# Reading a Minibinder's Interface with a DNA Repair Methyltransferase

The surface this binder covers spans a helix, neighboring strands and loops of the constitutive methylated-DNA--protein-cysteine methyltransferase from Atribacterota. The binder, 66 residues long, lays two helices across it. Every structure and binding effect described here is computed, not measured.

Target sequence: MRKSNSFFYSFLSTPLGTAIIGWQNDLLAAFVLPQPTLEEAFQYLQSYHLPHHDSFILETKLPWLDLSDKVNAYFSGEKVAFSEPIIINQFPNYTRQILDITKNIPWGEVKTYQQVAQLSSQKRAYRAVGQALHRNPIPLIIPCHRVIAKNSLGGFGYGLNWKLRLLTLENIHL

Starting binder sequence: MKSPKEIVKEAFHTVLFAYMDFLKEANAEGSGVSDETKELGREAFDAVLKALYALLEKLDREEEAQ

Structure prediction before any mutation:
């Protein structure tokens, strides 16, 4: 049986620009890292593989009263944990497994792609880890920036300048 | 019958998609649009979007106060 399939999104002003929070059924489904303009942020949102939806609705009220303040605290350099329930069921099982492992990496810590693979059912599949992380529609909350290569930053969907910025905010110096 | 909030949401989307179309067409080869004019367009559209969004936020706060 089909339920309401509205996807909601909201713009959020941060010290680093305009972010977007997206959700469906009170489950967090997207985060767009701060961009210089609303249009640039919106283009990132449109690039994501979002859960199935029949409507795409601008909404200025979030389901979580404190999430806006937590995001802004993070971008001001504070230690923040994000516990909001998420939806990632549009992805295959392996991708969901990698995203779940990554969500558990604490603020201020990193793991390598190999270490993430070792925690998965496919211990040697570190390239597959990178592919799964590239699909992450909820960066920051699913902290894919905390996954690095052994001898480099590795990749990041928003580019390496953003990855370094997030790591620096968490006092991680590589 | 549309509420004020619905009217402003529609205006926001109209401006957002017009902004995206402006950038697409202004950046197309052969457009003739100068870099200075493209920058003015970016500034103008973004300012309008921010103002409409602030209006939406104000309407939400007033709705909650009811």
């Amino acid at each position: 049986m089909r339920k309401s399939n509205s996807f909601f999104y909201s713009f959020l002003s941060t010290p680093l620009g305009t972010a977007i929070i997206g959700w469906q059924n009170d489950l967090l489904a997207a985060f767009v890292l701060p961009q210089p303009t609303l249009e640039e942020a919106f283009q990132y949102l449109q690039s994501y593989h979002l859960p199935h939806h029949d409507s795409f609705i601008l909404e200025t009220k979030l389901p979580w009263l404190d999430l806006s303040d937590k995001v802004n605290a993070y971008f001001s350099g504070e230690k923040v944990a994000f516990s909001e329930p998420i939806i990632i069921n549009q992805f295959p099982n392996y991708t969901r497994q990698i995203l779940d492992i990554t969500k558990n990496i604490p603020w201020g810590e990193v793991k390598t792609y190999q270490q993430v693979a070792q925690l998965s059912s496919q211990k040697r599949a570190y390239r597959a880890v990178g592919q799964a992380l590239h699909r992450n529609p909820i960066p920051l909350i699913i902290p894919c920036h905390r996954v690095i290569a052994k001898n480099s930053l590795g990749g990041f969907g928003y580019g390496l300048n953003w990855k370094l910025r997030l790591l620096t905010l968490e006092n991680i110096h590589l | 019958m549309k509420s004020p909030k619905e009217i402003v949401k529609e205006a926001f989307h109209t401006v957002l998609f017009a902004y995206m179309d402006f950038l697409k067409e202004a950046n197309a080869e052969g457009s003739g649009v100068s870099d200075e004019t493209k920058e003015l367009g970016r500034e103008a559209f973004d300012a309008v979007l921010k103002a409409l969004y602030a209006l939406l936020e104000k309407l939400d706060r007033e709705e909650e106060a009811q």

On the target, the helix presents Leu38, Glu39 and Phe42, the strands present Tyr9, Ser10, Phe11 and Leu58, and a loop carries Glu59, Thr60 and Lys61. Each mutant makes one swap in the working design, meaning the best binder so far, and is compared with it.

## Phe12Leu

Is the Phe12Leu mutant predicted to bind more strongly or more weakly than the starting design? More weakly. In the binder's first helix, Phe12 rests against the target's Phe11, Leu38 and Leu58, whereas leucine reaches only Leu58. Hydrogen bonds to the target's backbone also disappear elsewhere, suggesting that the large ring helps seat both helices.

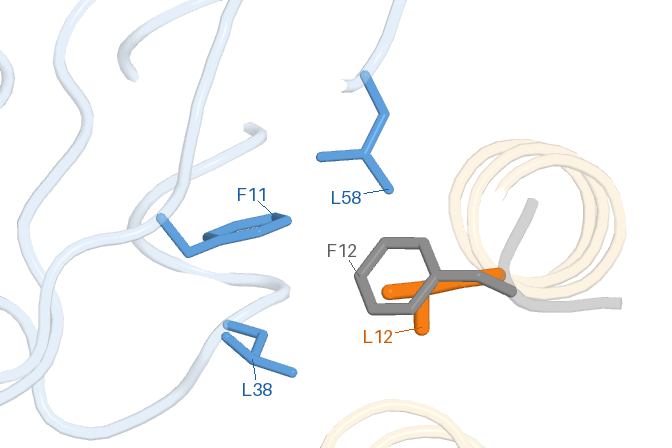
Phe12Leu is shown with the old side chain in gray, the new one in orange, and target residues Phe11, Leu38 and Leu58 in blue. In every panel, a dashed line is a polar contact in that particular model; the text goes by what most predictions agree on, which may be fewer bonds.

## Asp46Asn

Does Asp46Asn improve or worsen predicted binding? It worsens it. Asp46, in the binder's second helix, touches target Thr37 and hydrogen-bonds to the backbone of target Leu38. Asparagine keeps the touch but loses the bond. A negative charge probably suits the exposed backbone amides where the target's helix begins.

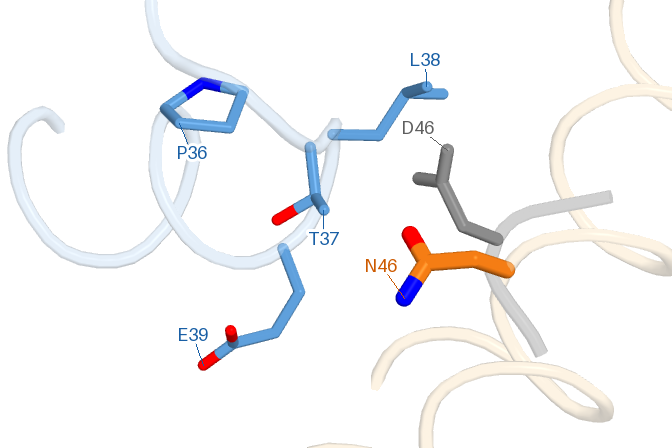
Asp46Asn is shown with target Pro36, Thr37, Leu38 and Glu39.

## Lys9His

Lys9His: keep or toss? Toss; modelled binding worsens. Histidine preserves this first-helix position's hydrogen bond to the backbone of target Leu58, but the salt bridges from binder Lys9 and Lys5 to target Glu59 both go. Weaker charge pairing may contribute.

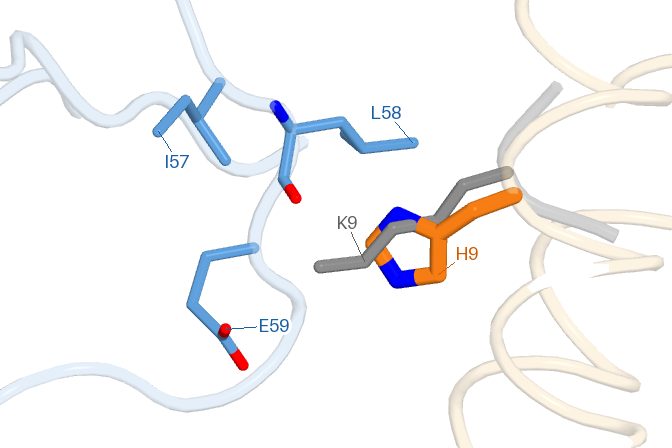
Lys9His appears beside target Ile57, Leu58 and Glu59.

## Glu57Tyr

Is Glu57Tyr expected to be a stronger or weaker binder than the working design? Neither; it is about on par and is not adopted. Either side chain leans on target Thr60 from the second helix. Binder Arg61 gains a hydrogen bond to that threonine's backbone while binder Lys5 loses its salt bridge, changes that may offset each other.

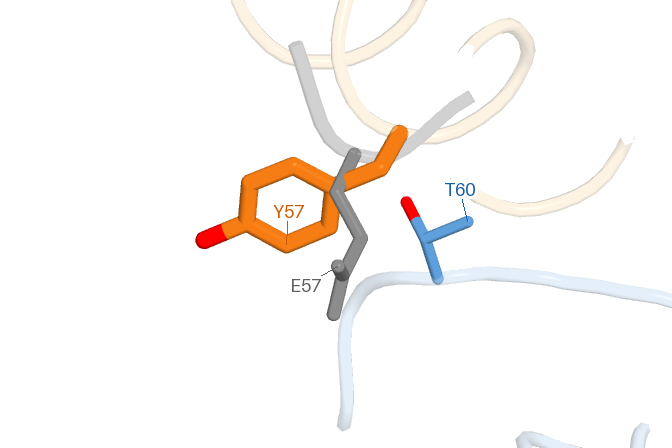
Glu57Tyr is drawn with target Thr60.

## His13Met

Can you tell whether His13Met helps or hurts computed binding? It helps, and the swap joins the working design. In the first helix, histidine's hydrogen bond to target Tyr9 gives way to methionine's contact with target Leu58. The nonpolar fit apparently outweighs both that bond and the lost salt bridge between binder Lys9 and target Glu59.

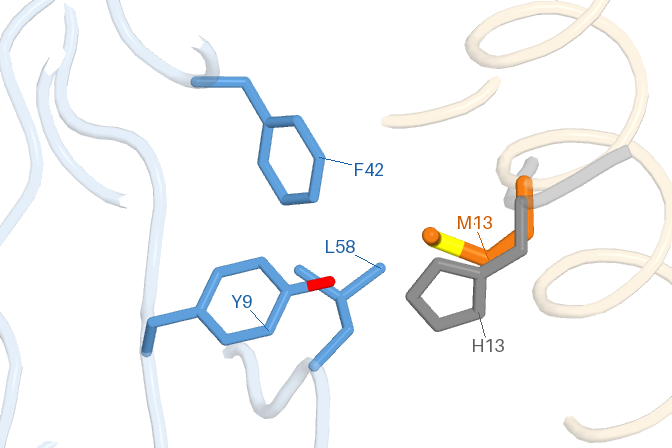
His13Met is shown among target Tyr9, Phe42 and Leu58.

## Glu43Gln

Keep or toss Glu43Gln? Either would do, as predicted binding is about the same, and the binder retains Glu43. Neither side chain makes a lasting contact with the target from this second-helix position, which probably explains why the charge matters so little.

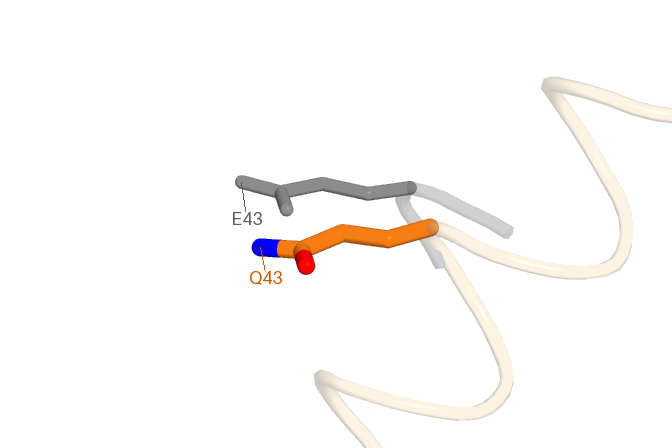
Glu43Gln is shown with no target residue near enough to draw.

## Lys9Phe

Does Lys9Phe make a stronger or weaker binder? A far weaker one, by prediction. Both residues lie against target Leu58, but only lysine hydrogen-bonds to its backbone. Histidine kept that bond and suffered less, so the likely problem is a bulky ring with no donor.

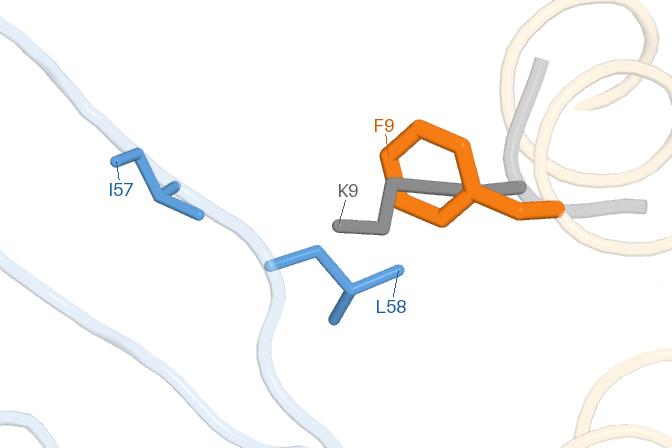
Lys9Phe appears with target Ile57 and Leu58.

## Leu56Trp

Does Leu56Trp improve or worsen modelled binding? It worsens it greatly. Leucine in the second helix touches only target Thr60, while tryptophan also spreads over Leu58 and Glu59. However, binder Tyr53 and Glu57 lose contact with target Thr60, and binder Met20 with target Glu39. The large ring seems to crowd its neighbors out of place.

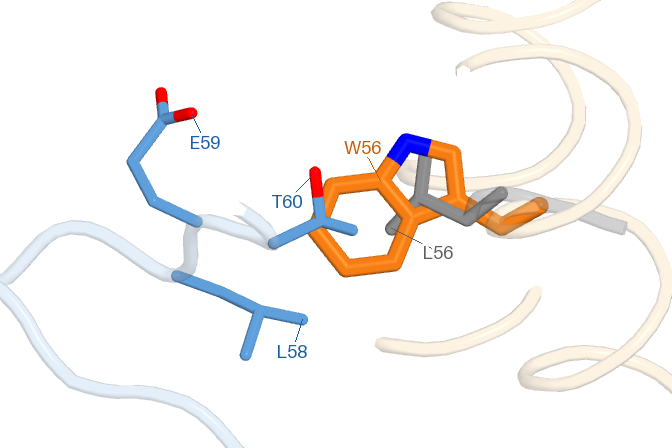
Leu56Trp is drawn beside target Leu58, Glu59 and Thr60.

## Tyr19Ala

Tyr19Ala: keep or toss? Keep; predicted binding improves, and alanine enters the working design. Both residues touch target Glu39 from the first helix, so the contacts do not explain the gain. Alanine's strong preference for helices is one possible reason.

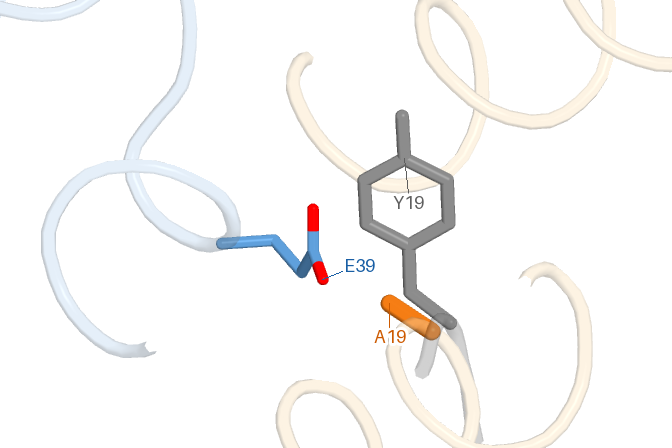
Tyr19Ala is shown next to target Glu39.

## Met13Val

Is Met13Val computed to bind more or less tightly than the working design? About equally, so methionine stays. Valine gives up target Leu58 and only grazes target Tyr9, while binder Leu16 loses touch with target Glu39. This tolerance suggests that the earlier gain here owed something to removing histidine, and was not simply a matter of reaching Leu58.

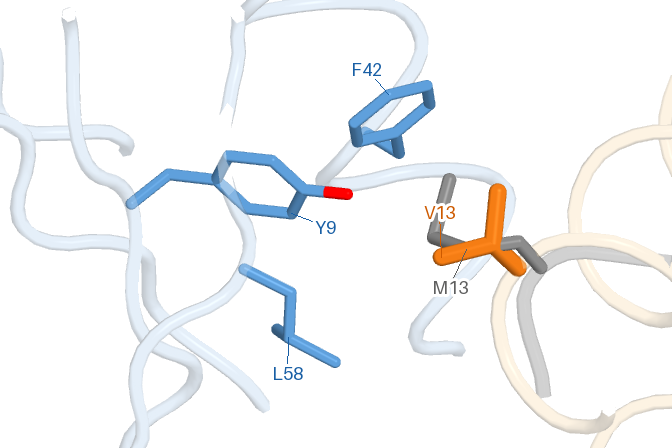
Met13Val appears among target Tyr9, Phe42 and Leu58.

## Met20Pro

Can you tell whether Met20Pro improves or worsens predicted binding? It worsens it. Methionine spans target Glu39 and Phe42, but proline meets only Glu39, and binder Leu23 loses its contact with that glutamate. Proline also lacks a backbone amide hydrogen and may distort the first helix.

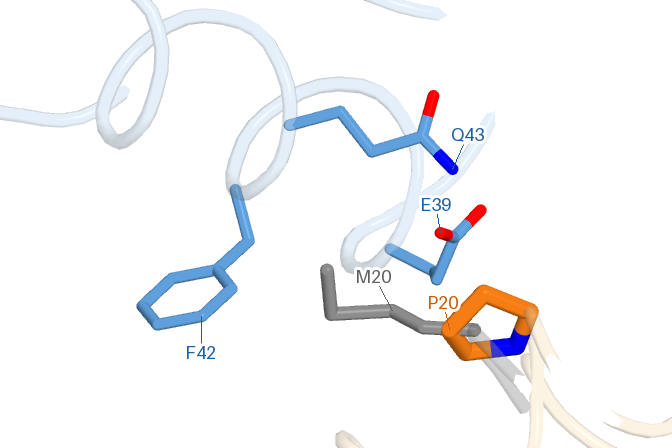
Met20Pro is drawn with target Glu39, Phe42 and Gln43.

## Tyr53His

Is Tyr53His one to keep or toss? Toss; computed binding weakens. From the second helix, tyrosine hydrogen-bonds to the target's Ser10 and Phe11 backbone while nestling against its Phe11, Leu58 and Thr60. Histidine retains only the packing with Phe11, probably because it is too short to reach the same partners.

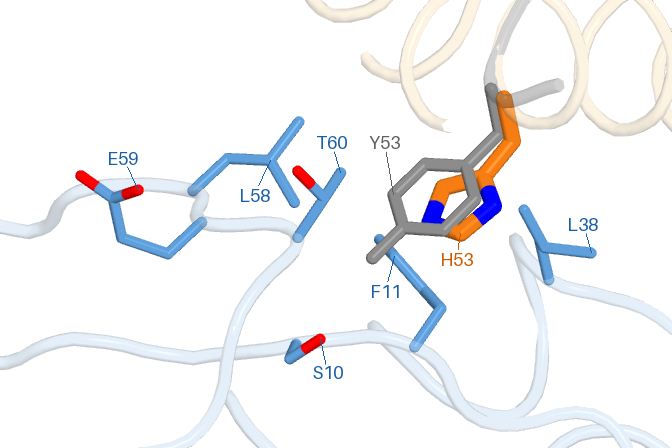
Tyr53His is shown with target Ser10, Phe11, Leu38, Leu58, Glu59 and Thr60.

## Phe17Asn

Is the Phe17Asn mutant a stronger or weaker binder? Neither; it is predicted to be roughly level, and phenylalanine stays. The ring touches target Phe42 from the first helix, whereas asparagine finds no stable partner. Binder Leu16 and Met20 also cover Phe42, which may make this contact dispensable.

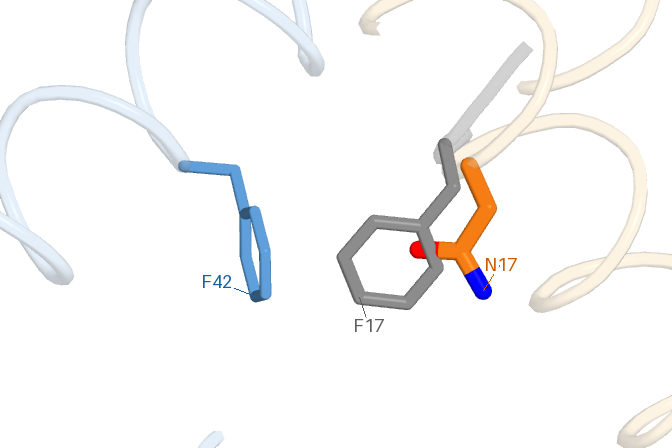
Phe17Asn appears with target Phe42.

## Asp46Glu

Does Asp46Glu help or hurt modelled binding? It looks neutral, and aspartate remains. Glutamate keeps both the contact with target Thr37 and the hydrogen bond to the backbone of target Leu38. Set beside the asparagine mutant, this suggests that charge and bonding matter more here than length.

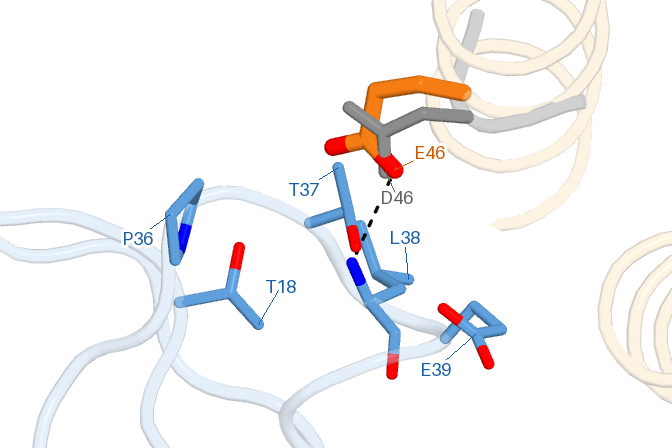
Asp46Glu is drawn with target Thr18, Pro36, Thr37, Leu38 and Glu39.

## Leu16Asn

Leu16Asn: keep or toss? Toss; binding is expected to worsen. Leucine, midway along the first helix, lies across target Glu39 and Phe42, and asparagine holds only Phe42. Binder Lys9 and Met13 also stop resting against target Leu58, so the polar side chain appears to unsettle the helix's fit.

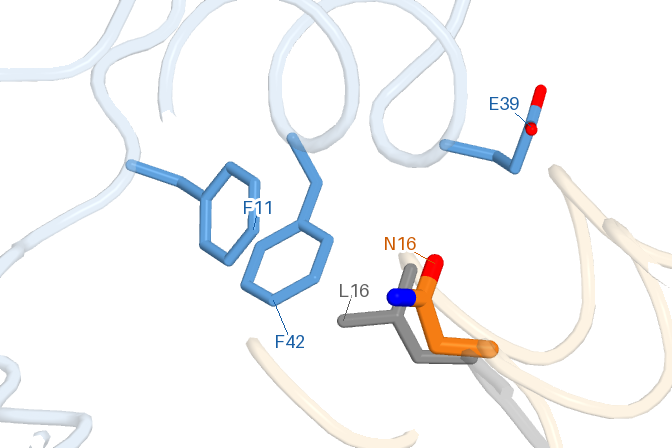
Leu16Asn is shown beside target Phe11, Glu39 and Phe42.

## Glu64Asn

Is Glu64Asn stronger or weaker than the working design in predicted binding? About on par, so it is not carried forward. Near the end of the second helix, a salt bridge to target Lys61 becomes a hydrogen bond with the same residue. A neutral polar partner seems sufficient at this edge.

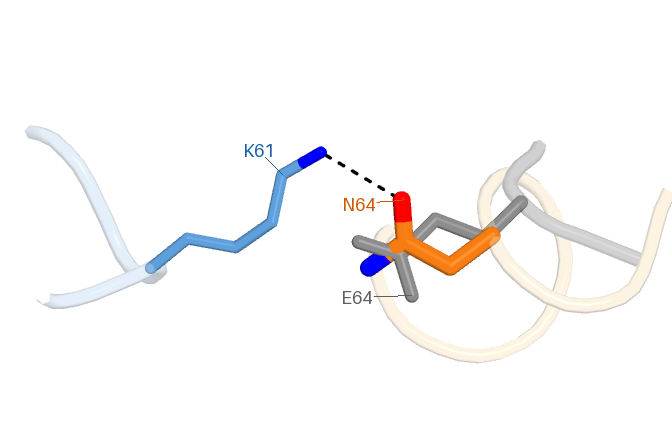
Glu64Asn appears next to target Lys61.

## Leu16Asp

Does Leu16Asp improve or worsen computed binding? It worsens it severely. No reliable bound arrangement emerges, so the new contacts cannot be described. Aspartate would put a negative charge where leucine meets target Phe42 and the acidic Glu39, plausibly adding repulsion to the loss of nonpolar contact.

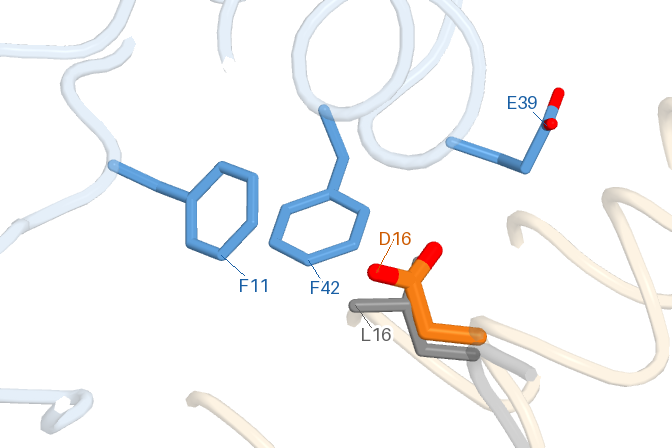
Leu16Asp is drawn with target Phe11, Glu39 and Phe42.

## Leu23Lys

Keep or toss Leu23Lys? Keep; predicted binding improves, and the swap joins the working design. Leucine in the first helix merely touches target Glu39, whereas lysine forms a salt bridge with it. Matching that charge is the likely benefit, and it comes even though binder Phe17 loses contact with target Phe42.

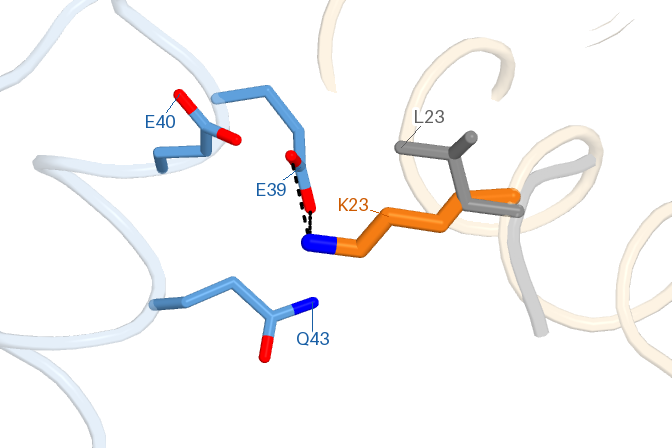
Leu23Lys is shown with target Glu39, Glu40 and Gln43.

## His13Met, Tyr19Ala and Leu23Lys together

The best design overall carries these three swaps. It is predicted to bind far better than the start, and its interface is modelled with confidence.

Final binder sequence: MKSPKEIVKEAFMTVLFAAMDFKKEANAEGSGVSDETKELGREAFDAVLKALYALLEKLDREEEAQ

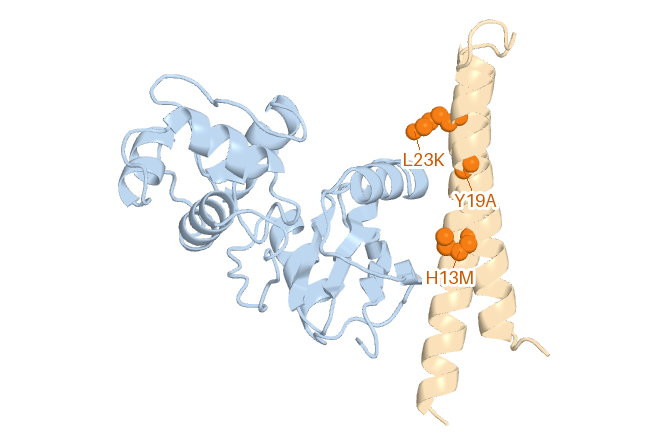
The whole final complex shows the target in pale blue and the binder in pale orange, with side chains that differ from the start as orange spheres.

## What this target wants

The predictions favor a nonpolar center, with binder Phe12 against the target's Phe11, Leu38 and Leu58, and binder Leu16 and Met20 over its Glu39 and Phe42. Around that center, they favor binder side chains that hydrogen-bond to the target's backbone: lysine at position 9, aspartate or glutamate at 46, and tyrosine at 53.

They also prefer methionine or valine at binder position 13, alanine over tyrosine at 19, and lysine at 23 facing target Glu39. In the final model, binder Arg42 similarly pairs with target Glu40, although no swap tests it. Binder positions 17, 43, 57 and 64 tolerate the replacements tried.

The changes to avoid in the binder, by these predictions, are a smaller side chain at 12 or 53, a ring at 9, a neutral amide at 46, proline at 20, tryptophan's bulk at 56, and a polar or, above all, acidic residue at 16.